Designing an antibody Fv against a YmgB/AriR family protein

The starting design is an antibody Fv, a paired heavy and light variable domain, lying against a mostly helical surface of a biofilm development regulator of the YmgB/AriR family from Pantoea piersonii. Every structure and binding effect here is a computed prediction, not a measurement.

The target sequence is: MSDKSSEMLLCTLKEKALSDEAAVRYLTIGMIVCELIRAEKPVSRKSICCKLLKRLEQTQDKEEERIYYRLFRMLFGRQ

The starting design is: VH: EVKLVESGGGLVQPGGSLSLSCAASGFASDDPAETWVRQPPGKALEWLALIQSEENGLTTEYSASVKGRFTISRDNSQSILYLQMNALRAEDSATYYCTRNLGDLFFLLYWGQGTTLTVSS VL: DIQMTQSPASLSVSVGETVTITCRATKNINNLLAWYQQKQGRSPQLLVYAASILRDGVPSRFSGSGSGTQFSLRINSLQSEDFGNYYCQHAYDPRITFGGGTKLEIK

Predicted structure:
């Protein structure tokens, strides 16, 4: 964890993730999961959807809104 | 604060035409799927039409009760959804609601207040 | 098209009671079902989506369940603000349909 090479690689991956729509979706889910864990709440499709809908209703950013819509599609699969 | 407001309802004679509009405000994006739903007085909800997002090609679907008579369309630059209604009949009398879906899913997340159409001689 | 059969058509009950409304689809729709509440003189509002997920702000006395072709909405400890009409709706494909509705009235 104190390895400078590992820290450099992680920073590079985070920058790549922020520029890639799929990676931003995965990061968004990860952040929601971390929020649930820190709040000692269950991690489930229901709890993730509840957090995700709150984010969707609060956002003023068109790119965030599109990410959240795509996440809902991913969570519910085929339509 | 997000809002959908329908307008254009009124009194029309049988065989007439009318165009409804639905103005969206307060939303971050103008690209979810959208629908029209109606409710005759004292009756159940009836889905009429759907238009998919621009990303999904603005494809449309119509219920059998209105296909060929009604046309759903939208103008993303103005955030307005339309329903052109032709060959109106007495059974088309209802309150008309516009909705915004949960993205590409078919859950109707946001609803307008409704606009009332009466078709009578 | 998929048809939704909702029952009962009406219920007359007292505050504090528990009620269950059911909805049946003519084909398997997985968990792709929504419930809407419409109070007198108001627009419908999404209450439950994906069969069991409550919209934010919906009281925990509401619960949805089911999958496939059979679904239920349960309201525990009914409150005066819960009276009105309830509709199920399949979200399985673009040609959505609603159930016939359930009118929930004060006894």
């Amino acid at each position: 964890m104190s390895d400078k090479s590992s820290e450099m690689l992680l920073c590079t991956l985070k920058e790549k993730a922020l520029s890639d729509e799929a990676a931003v979706r995965y990061l968004t889910i990860g952040m929601i999961v971390c929020e649930l864990i820190r709040a000692e709440k269950p991690v489930s499709r229901k709890s993730i959807c509840c957090k995700l809908l709150k984010r969707l209703e609060q956002t003023q950013d068109k790119e965030e809104e599109r990410i959240y819509y795509r996440l809902f599609r991913m969570l519910f699969g085929r339509q | 604060e997000v809002k959908l407001v329908e307008s254009g309802g009124g009194l029309v004679q049988p065989g007439g035409s009318l165009s409804l509009s639905c103005a969206a405000s307060g939303f971050a994006s103008d690209d979810p799927a959208e629908t029209w739903v109606r409710q005759p007085p004292g009756k159940a909800l009836e889905w009429l039409a759907l238009i998919q997002s621009e990303e999904n090609g603005l494809t449309t679907e119509y219920s059998a009760s209105v296909k060929g008579r009604f046309t759903i369309s939208r103008d993303n630059s103005q955030s307005i959804l339309y329903l052109q209604m032709n060959a109106l009949r007495a059974e088309d009398s209802a309150t008309y609601y516009c909705t915004r879906n949960l993205g590409d899913l078919f859950f109707l997340l946001y609803w307008g207040q409704g606009t009332t159409l009466t078709v009578s001689s | 098209d998929i048809q939704m059969t909702q029952s009962p058509a009406s219920l007359s009950v007292s505050v504090g009671e528990t009620v269950t409304i059911t909805c049946r689809a003519t084909k398997n729709i997985n968990n792709l079902l929504a419930w809407y509440q419409q109070k007198q003189g108001r627009s419908p509002q999404l209450l439950v989506y994906a069969a069991s997920i409550l919209r934010d702000g919906v009281p925990s006395r509401f619960s949805g369940s089911g999958s496939g072709t059979q679904f239920s909405l349960r309201i525990n400890s009914l409150q005066s603000e819960d009276f009105g009409n309830y509709y199920c709706q399949h979200a399985y494909d673009p040609r959505i349909t609603f159930g016939g509705g359930t009118k929930l009235e004060i006894k």

Residues are numbered sequentially along each chain, not by an antibody scheme. In the starting model, heavy Leu102, Leu105 and Leu109 of CDR-H3 join light Tyr49, Ala50 and Ile53 over a hydrophobic patch formed by target Cys49, Leu53, Phe72 and Phe76. Around it, salt bridges link heavy Glu55 to target Arg70, heavy Asp104 to target Arg73, and light Arg55 to target Glu57. CDR-H1 meets target Gln60, Glu65 and Tyr69. Each candidate is made from the running best and compared with it, beginning with this design.

1. Would heavy G26L help or hurt the interaction with the target? It is predicted to hurt badly. Heavy Gly26, in CDR-H1, only grazes target Gln60, yet with leucine there the Fv has no reliable placement. So faint a contact does not explain the loss. Glycine allows backbone angles that other residues resist, and the loop may need that freedom. The swap is dropped.

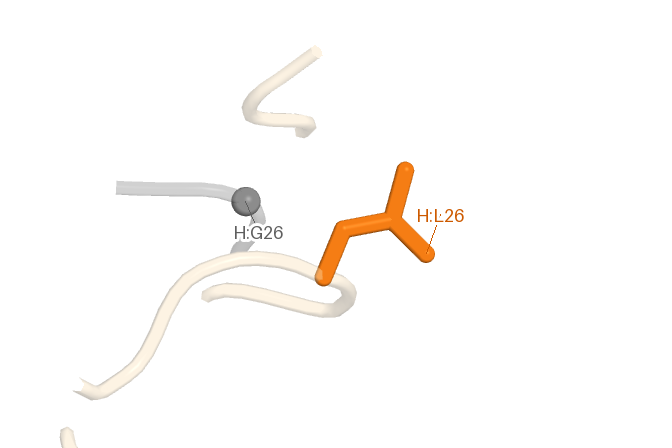
Heavy G26L, with no target residue near enough to draw; close-ups show the old side chain in gray, the new one in orange and any target residues in blue. The close-ups each come from a single predicted structure, whose polar contacts are dashed; only those that persist from model to model count as bonds in the text.

2. Does heavy L102Y impair binding? No, predicted binding stays about the same. Heavy Leu102 rests against target Phe72, whereas tyrosine lies against target Leu56, Glu65 and Tyr69. Heavy Asp30 gains a salt bridge to target Lys62, and target Tyr69 gains a hydrogen bond with heavy Asp104 and contact with heavy Leu105. Meanwhile, heavy Pro32 leaves target Tyr69 and light Tyr49 leaves target Phe76. Gains and losses seem to cancel, and the running best keeps leucine.

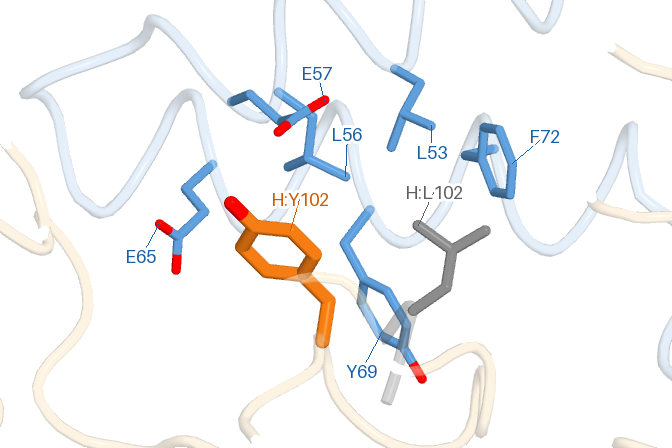
Heavy L102Y beside target Leu53, Leu56, Glu57, Glu65, Tyr69 and Phe72.

3. How do heavy E55D and heavy F106N together alter recognition of the target? Modelled recognition worsens. Before the swaps, heavy Glu55 in CDR-H2 pairs with target Arg70, while heavy Phe106 in CDR-H3 has no consistent target partner. Afterwards the binding position is uncertain. Aspartate keeps the charge but may be too short for the bridge, and losing the aromatic ring could unsettle CDR-H3. Either might be responsible, and neither is kept.

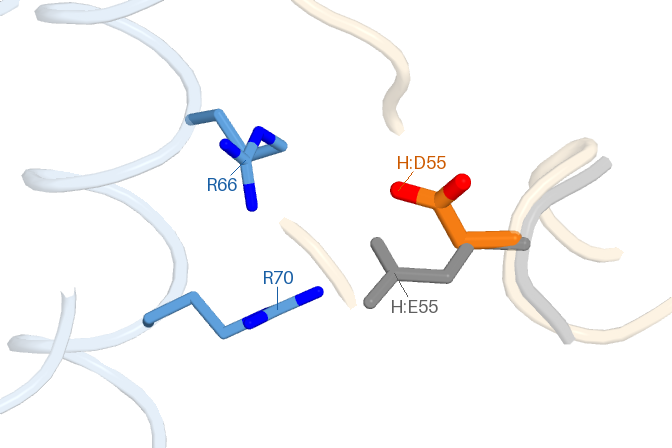
Heavy E55D, with the variant laid onto the earlier design's pose, beside target Arg66 and Arg70.

4. Is heavy L102D likely to improve, impair or maintain binding? It is expected to impair binding severely. Leucine covers target Phe72, and the aspartate variant yields no convincing complex. Since tyrosine is tolerated here, the position probably needs a sizeable nonpolar surface more than one exact shape. A short, charged side chain would be costly to bury there. Leucine stays.

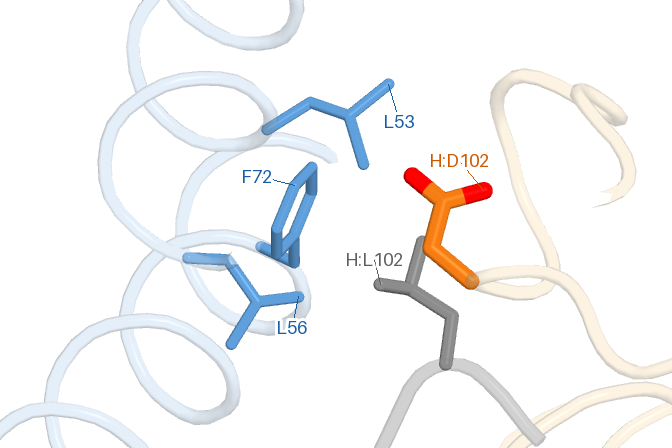
Heavy L102D beside target Leu53, Leu56 and Phe72.

5. Which direction does binding move with heavy L105P and light I53V? Sharply downward, in the prediction. Heavy Leu105 lies against target Phe72 and Phe76, and light Ile53, in CDR-L2, against target Lys46 and Cys49. With both changed, no dependable arrangement emerges. Proline restricts the backbone and may bend CDR-H3, while valine has less reach than isoleucine. Their effects cannot be separated, and both are discarded.

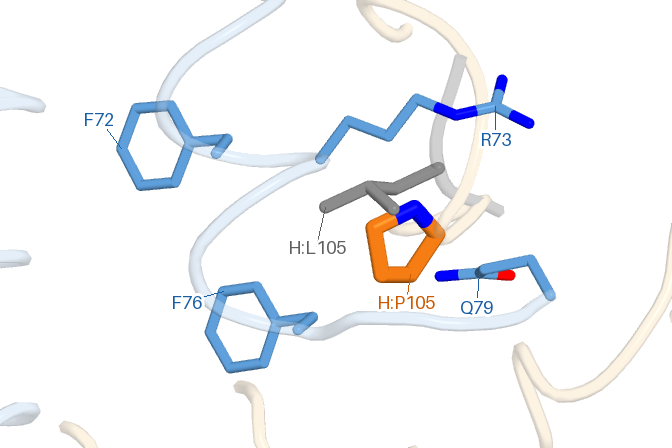
Heavy L105P, with the variant laid onto the earlier design's pose, beside target Phe72, Arg73, Phe76 and Gln79.

6. What is the verdict on light N31Q with light A50I? The pair is computed to be strongly detrimental. Light Asn31, in CDR-L1, just brushes target Arg45, and light Ala50, in CDR-L2, sits against target Phe76. The candidate cannot be placed with confidence. A branched isoleucine may crowd a space that suits alanine's methyl group, although the longer glutamine could also contribute. The starting design remains the running best.

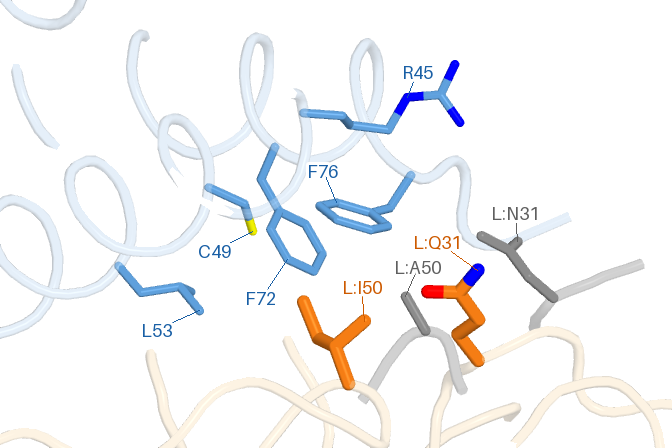
Light A50I and N31Q beside target Arg45, Cys49, Leu53, Phe72 and Phe76.

7. Would heavy Y110N with light Y49F help or hurt? They are predicted to help. Heavy Tyr110, in CDR-H3, skims target Glu57, and asparagine there makes no lasting contact. Light Tyr49, a framework residue, meets target Cys49, Leu53 and Phe76, whereas phenylalanine settles on target Leu53 and Phe72. Heavy Arg100 gains a salt bridge to target Glu65, while packing is lost between heavy Ser29 and that glutamate, and between heavy Pro32 and target Tyr69. A ring without a hydroxyl may suit the hydrophobic patch, but neither swap can be credited alone. Both enter the running best.

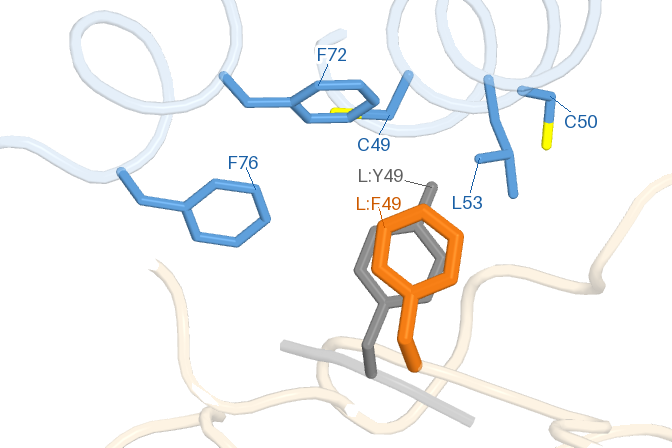
Light Y49F beside target Cys49, Cys50, Leu53, Phe72 and Phe76.

8. Does light R55D impair binding? Yes, predicted binding is greatly impaired. Light Arg55, in CDR-L2, leans on target Leu53 and forms a salt bridge with target Glu57. With aspartate, the model finds no trustworthy fit. The swap probably removes both the packing and the attraction, and may set one negative charge against another. Arginine is retained.

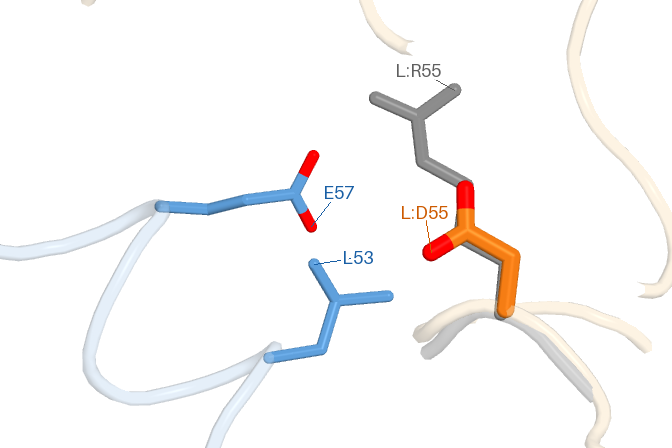
Light R55D, with the variant laid onto the earlier design's pose, beside target Leu53 and Glu57.

9. How does light R55W alter recognition? Modelled recognition becomes far worse, with no clear binding position. Tryptophan could in principle cover target Leu53 as arginine does, but it cannot replace the salt bridge to target Glu57. Taken with the aspartate result, this suggests that the site favors a long, flexible, positive side chain. The running best is unchanged.

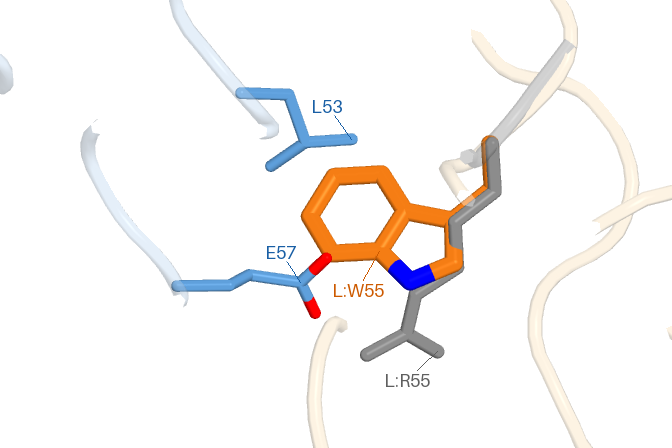
Light R55W, with the variant laid onto the earlier design's pose, beside target Leu53 and Glu57.

10. Should heavy L102A with heavy L105W improve, impair or maintain binding? The pair is expected to impair it severely. Both leucines touch target Phe72, and heavy Leu105 also reaches target Phe76. Their replacements leave the complex poorly defined. Alanine may open a gap while tryptophan overfills its own space, so extra bulk at one position need not repay a loss at another. The blame cannot be divided, and both leucines stay.

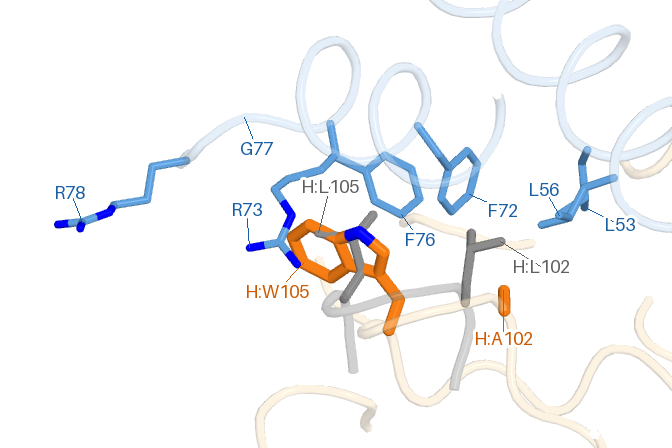
Heavy L105W and L102A beside target residues including Leu53, Leu56, Phe72, Arg73 and Phe76.

11. Which way does binding move with light I53N and light A91E? Predicted binding falls steeply. Light Ile53 contacts target Lys46 and Cys49, while light Ala91, in CDR-L3, has no regular target contact. The variant has no secure position on the target. Asparagine gives up nonpolar surface, and glutamate adds bulk and charge that might disturb neighboring binder loops. Either could account for the fall, and neither is carried forward.

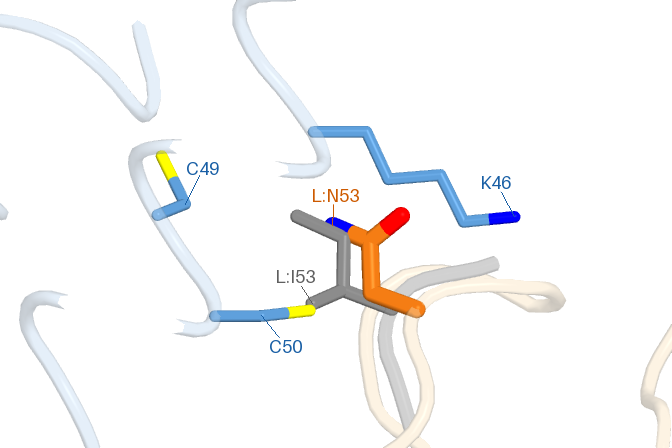
Light I53N beside target Lys46, Cys49 and Cys50.

12. What is the verdict on heavy A28T? Detrimental, according to the model. In the running best, heavy Ala28 of CDR-H1 nestles among target Thr59, Gln60, Asp61 and Glu65. Threonine makes only glancing contact with target Lys62 and Glu65. Heavy Phe27 gains contact with target Glu65, and light Phe49 with target Phe76, but these apparently do not compensate. The branched side chain seems too large for this snug spot, so alanine stays.

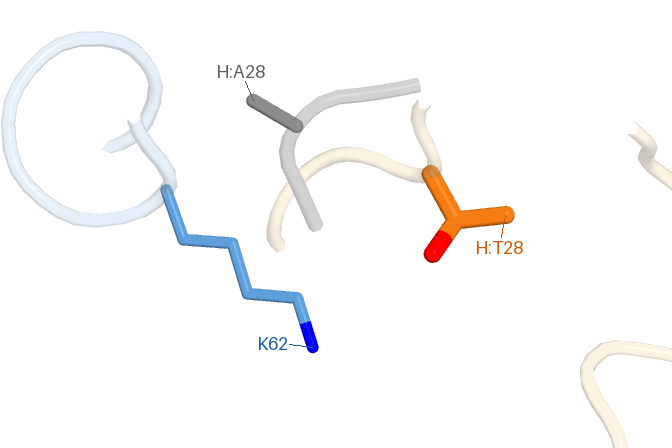
Heavy A28T, with the old binder laid onto the new pose, beside target Lys62.

13. Would heavy L109R help or hurt the interaction? It is predicted to hurt a great deal. Heavy Leu109 sits against target Leu53, and with arginine no credible complex appears. Target Glu57 is nearby as a possible partner, but the cost of putting a long, charged side chain into a leucine-to-leucine contact probably outweighs that attraction. The swap is set aside.

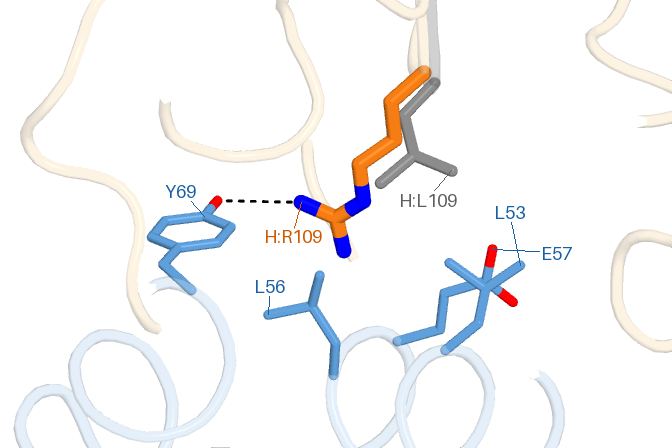
Heavy L109R beside target Leu53, Leu56, Glu57 and Tyr69.

14. Does light I53R impair binding? Yes, computed binding suffers heavily. Isoleucine lies along target Lys46 and Cys49, whereas the arginine variant cannot be reliably positioned. A lysine offers a nonpolar stem to pack against, but its positive tip would be expected to repel arginine. This single swap points to a preference for isoleucine's shape and nonpolar character, consistent with the pairs containing valine and asparagine. Isoleucine remains.

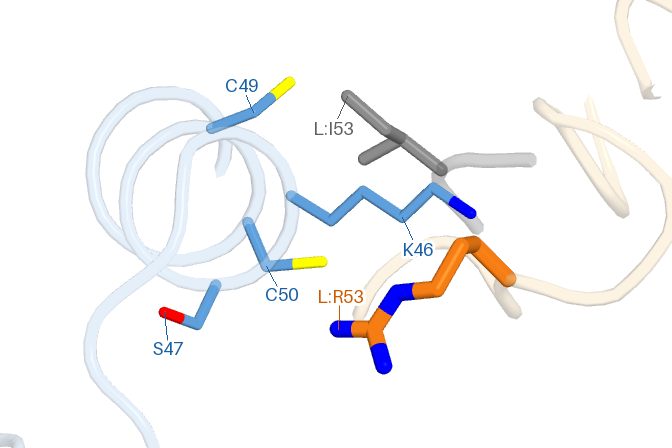
Light I53R beside target Lys46, Ser47, Cys49 and Cys50.

15. How does heavy L109F alter recognition? Predicted recognition worsens. Leucine touches target Leu53, and phenylalanine extends that contact to target Leu56 and Glu57. However, light Asp56 now sits close to target Glu57, bringing like charges together. That repulsion, or strain from fitting the ring, may outweigh the broader contact. The loss is milder than with arginine, as might be expected of a nonpolar replacement, but leucine is kept.

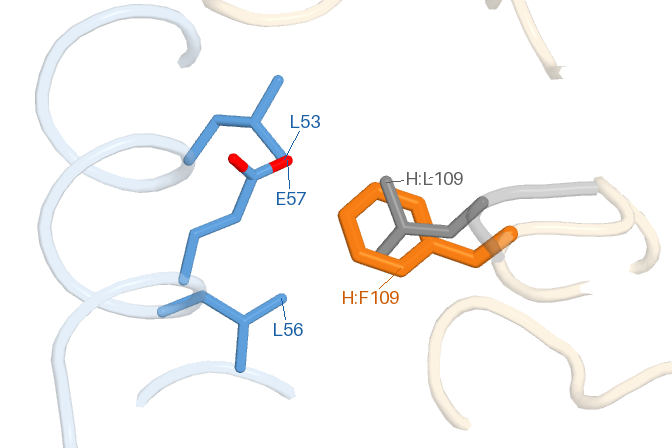
Heavy L109F beside target Leu53, Leu56 and Glu57.

16. Is light N31D likely to improve, impair or maintain binding? It is expected to improve binding. In the running best, light Asn31 only grazes target Phe76, while aspartate forms a salt bridge with target Arg45. The side chains are nearly the same size, so the swap probably adds attraction without disturbing the packing. The earlier glutamine, tried alongside light A50I, offers no such charge. Light Asp31 joins the running best.

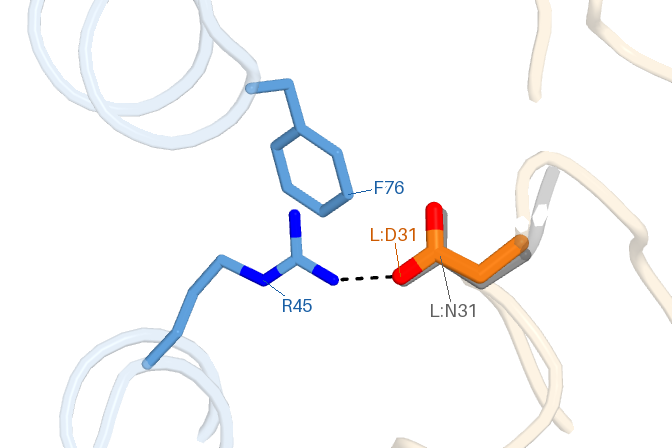
Light N31D beside target Arg45 and Phe76.

17. Which direction does binding move with heavy N110R? Upward, in the prediction. Heavy Asn110 has no stable target partner, whereas arginine lightly touches target Leu56, Glu57, Glu65 and Tyr69. Heavy Phe27 gains contact with target Gln60, and heavy Asp31 with target Arg66 and Tyr69. Heavy Ala28 loses its packing with target Gln60 and Glu65, and heavy Arg100 its bridge to target Glu65. Positive charge near the glutamates may help, but heavy Arg110 forms no salt bridge, so the contacts explain the gain only partly. The swap is kept.

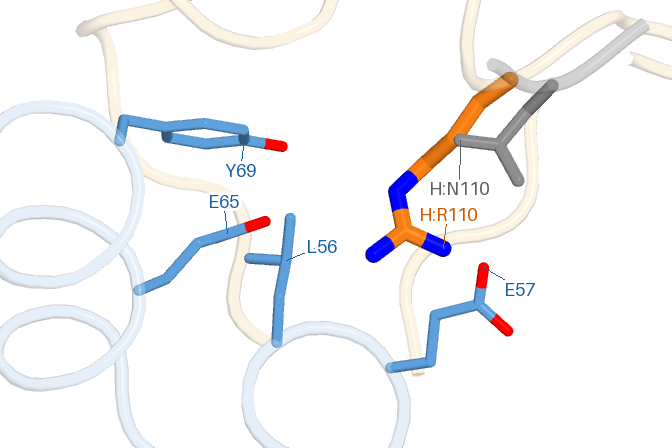
Heavy N110R beside target Leu56, Glu57, Glu65 and Tyr69.

This last candidate is the best overall. It is predicted to bind far better than the starting design, and its interface is modelled with confidence. It carries light N31D, light Y49F and heavy Y110R, the last reached by way of asparagine.

The final design is: VH: EVKLVESGGGLVQPGGSLSLSCAASGFASDDPAETWVRQPPGKALEWLALIQSEENGLTTEYSASVKGRFTISRDNSQSILYLQMNALRAEDSATYYCTRNLGDLFFLLRWGQGTTLTVSS VL: DIQMTQSPASLSVSVGETVTITCRATKNINDLLAWYQQKQGRSPQLLVFAASILRDGVPSRFSGSGSGTQFSLRINSLQSEDFGNYYCQHAYDPRITFGGGTKLEIK

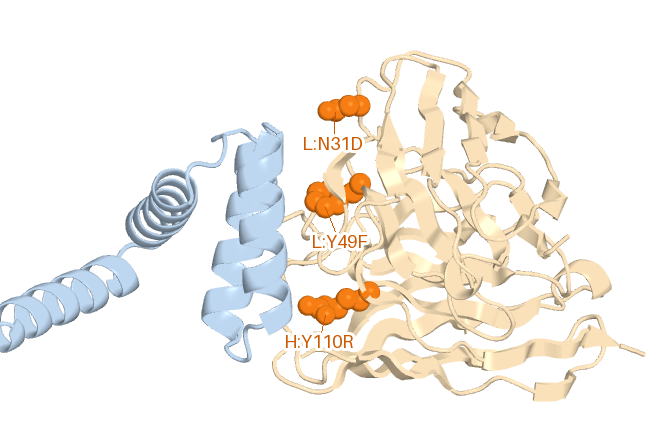
The whole final complex, with the target in pale blue, the binder in pale orange and the side chains that differ from the start as orange spheres.

Against this target, the predictions favor closely fitted nonpolar side chains at the center. Heavy Leu102 and Leu105, with light Phe49 and Ala50, cover target Phe72 and Phe76. Light Phe49 also reaches target Cys49 and Leu53, and light Ile53 lies along target Lys46 and Cys49. Heavy position 102 accepts tyrosine as well, while heavy position 109 prefers leucine to either phenylalanine or arginine.

Around that center, they favor complementary charge. Acidic side chains face the target's arginines: light Asp31 at Arg45, heavy Asp31 at Arg66 and Arg70, heavy Glu55 at Arg70 and Arg73, and heavy Asp104 at Arg73. Arginine suits light position 55, paired with target Glu57, and heavy position 110, near target Glu57 and Glu65.

The predictions argue against putting charge into the hydrophobic contacts at heavy positions 102 and 109 or light position 53, against giving up light Arg55, and against enlarging heavy Gly26 or Ala28. Changes to heavy Glu55, heavy Leu105 and light Ala50 also call for caution, though the evidence there comes only from paired swaps.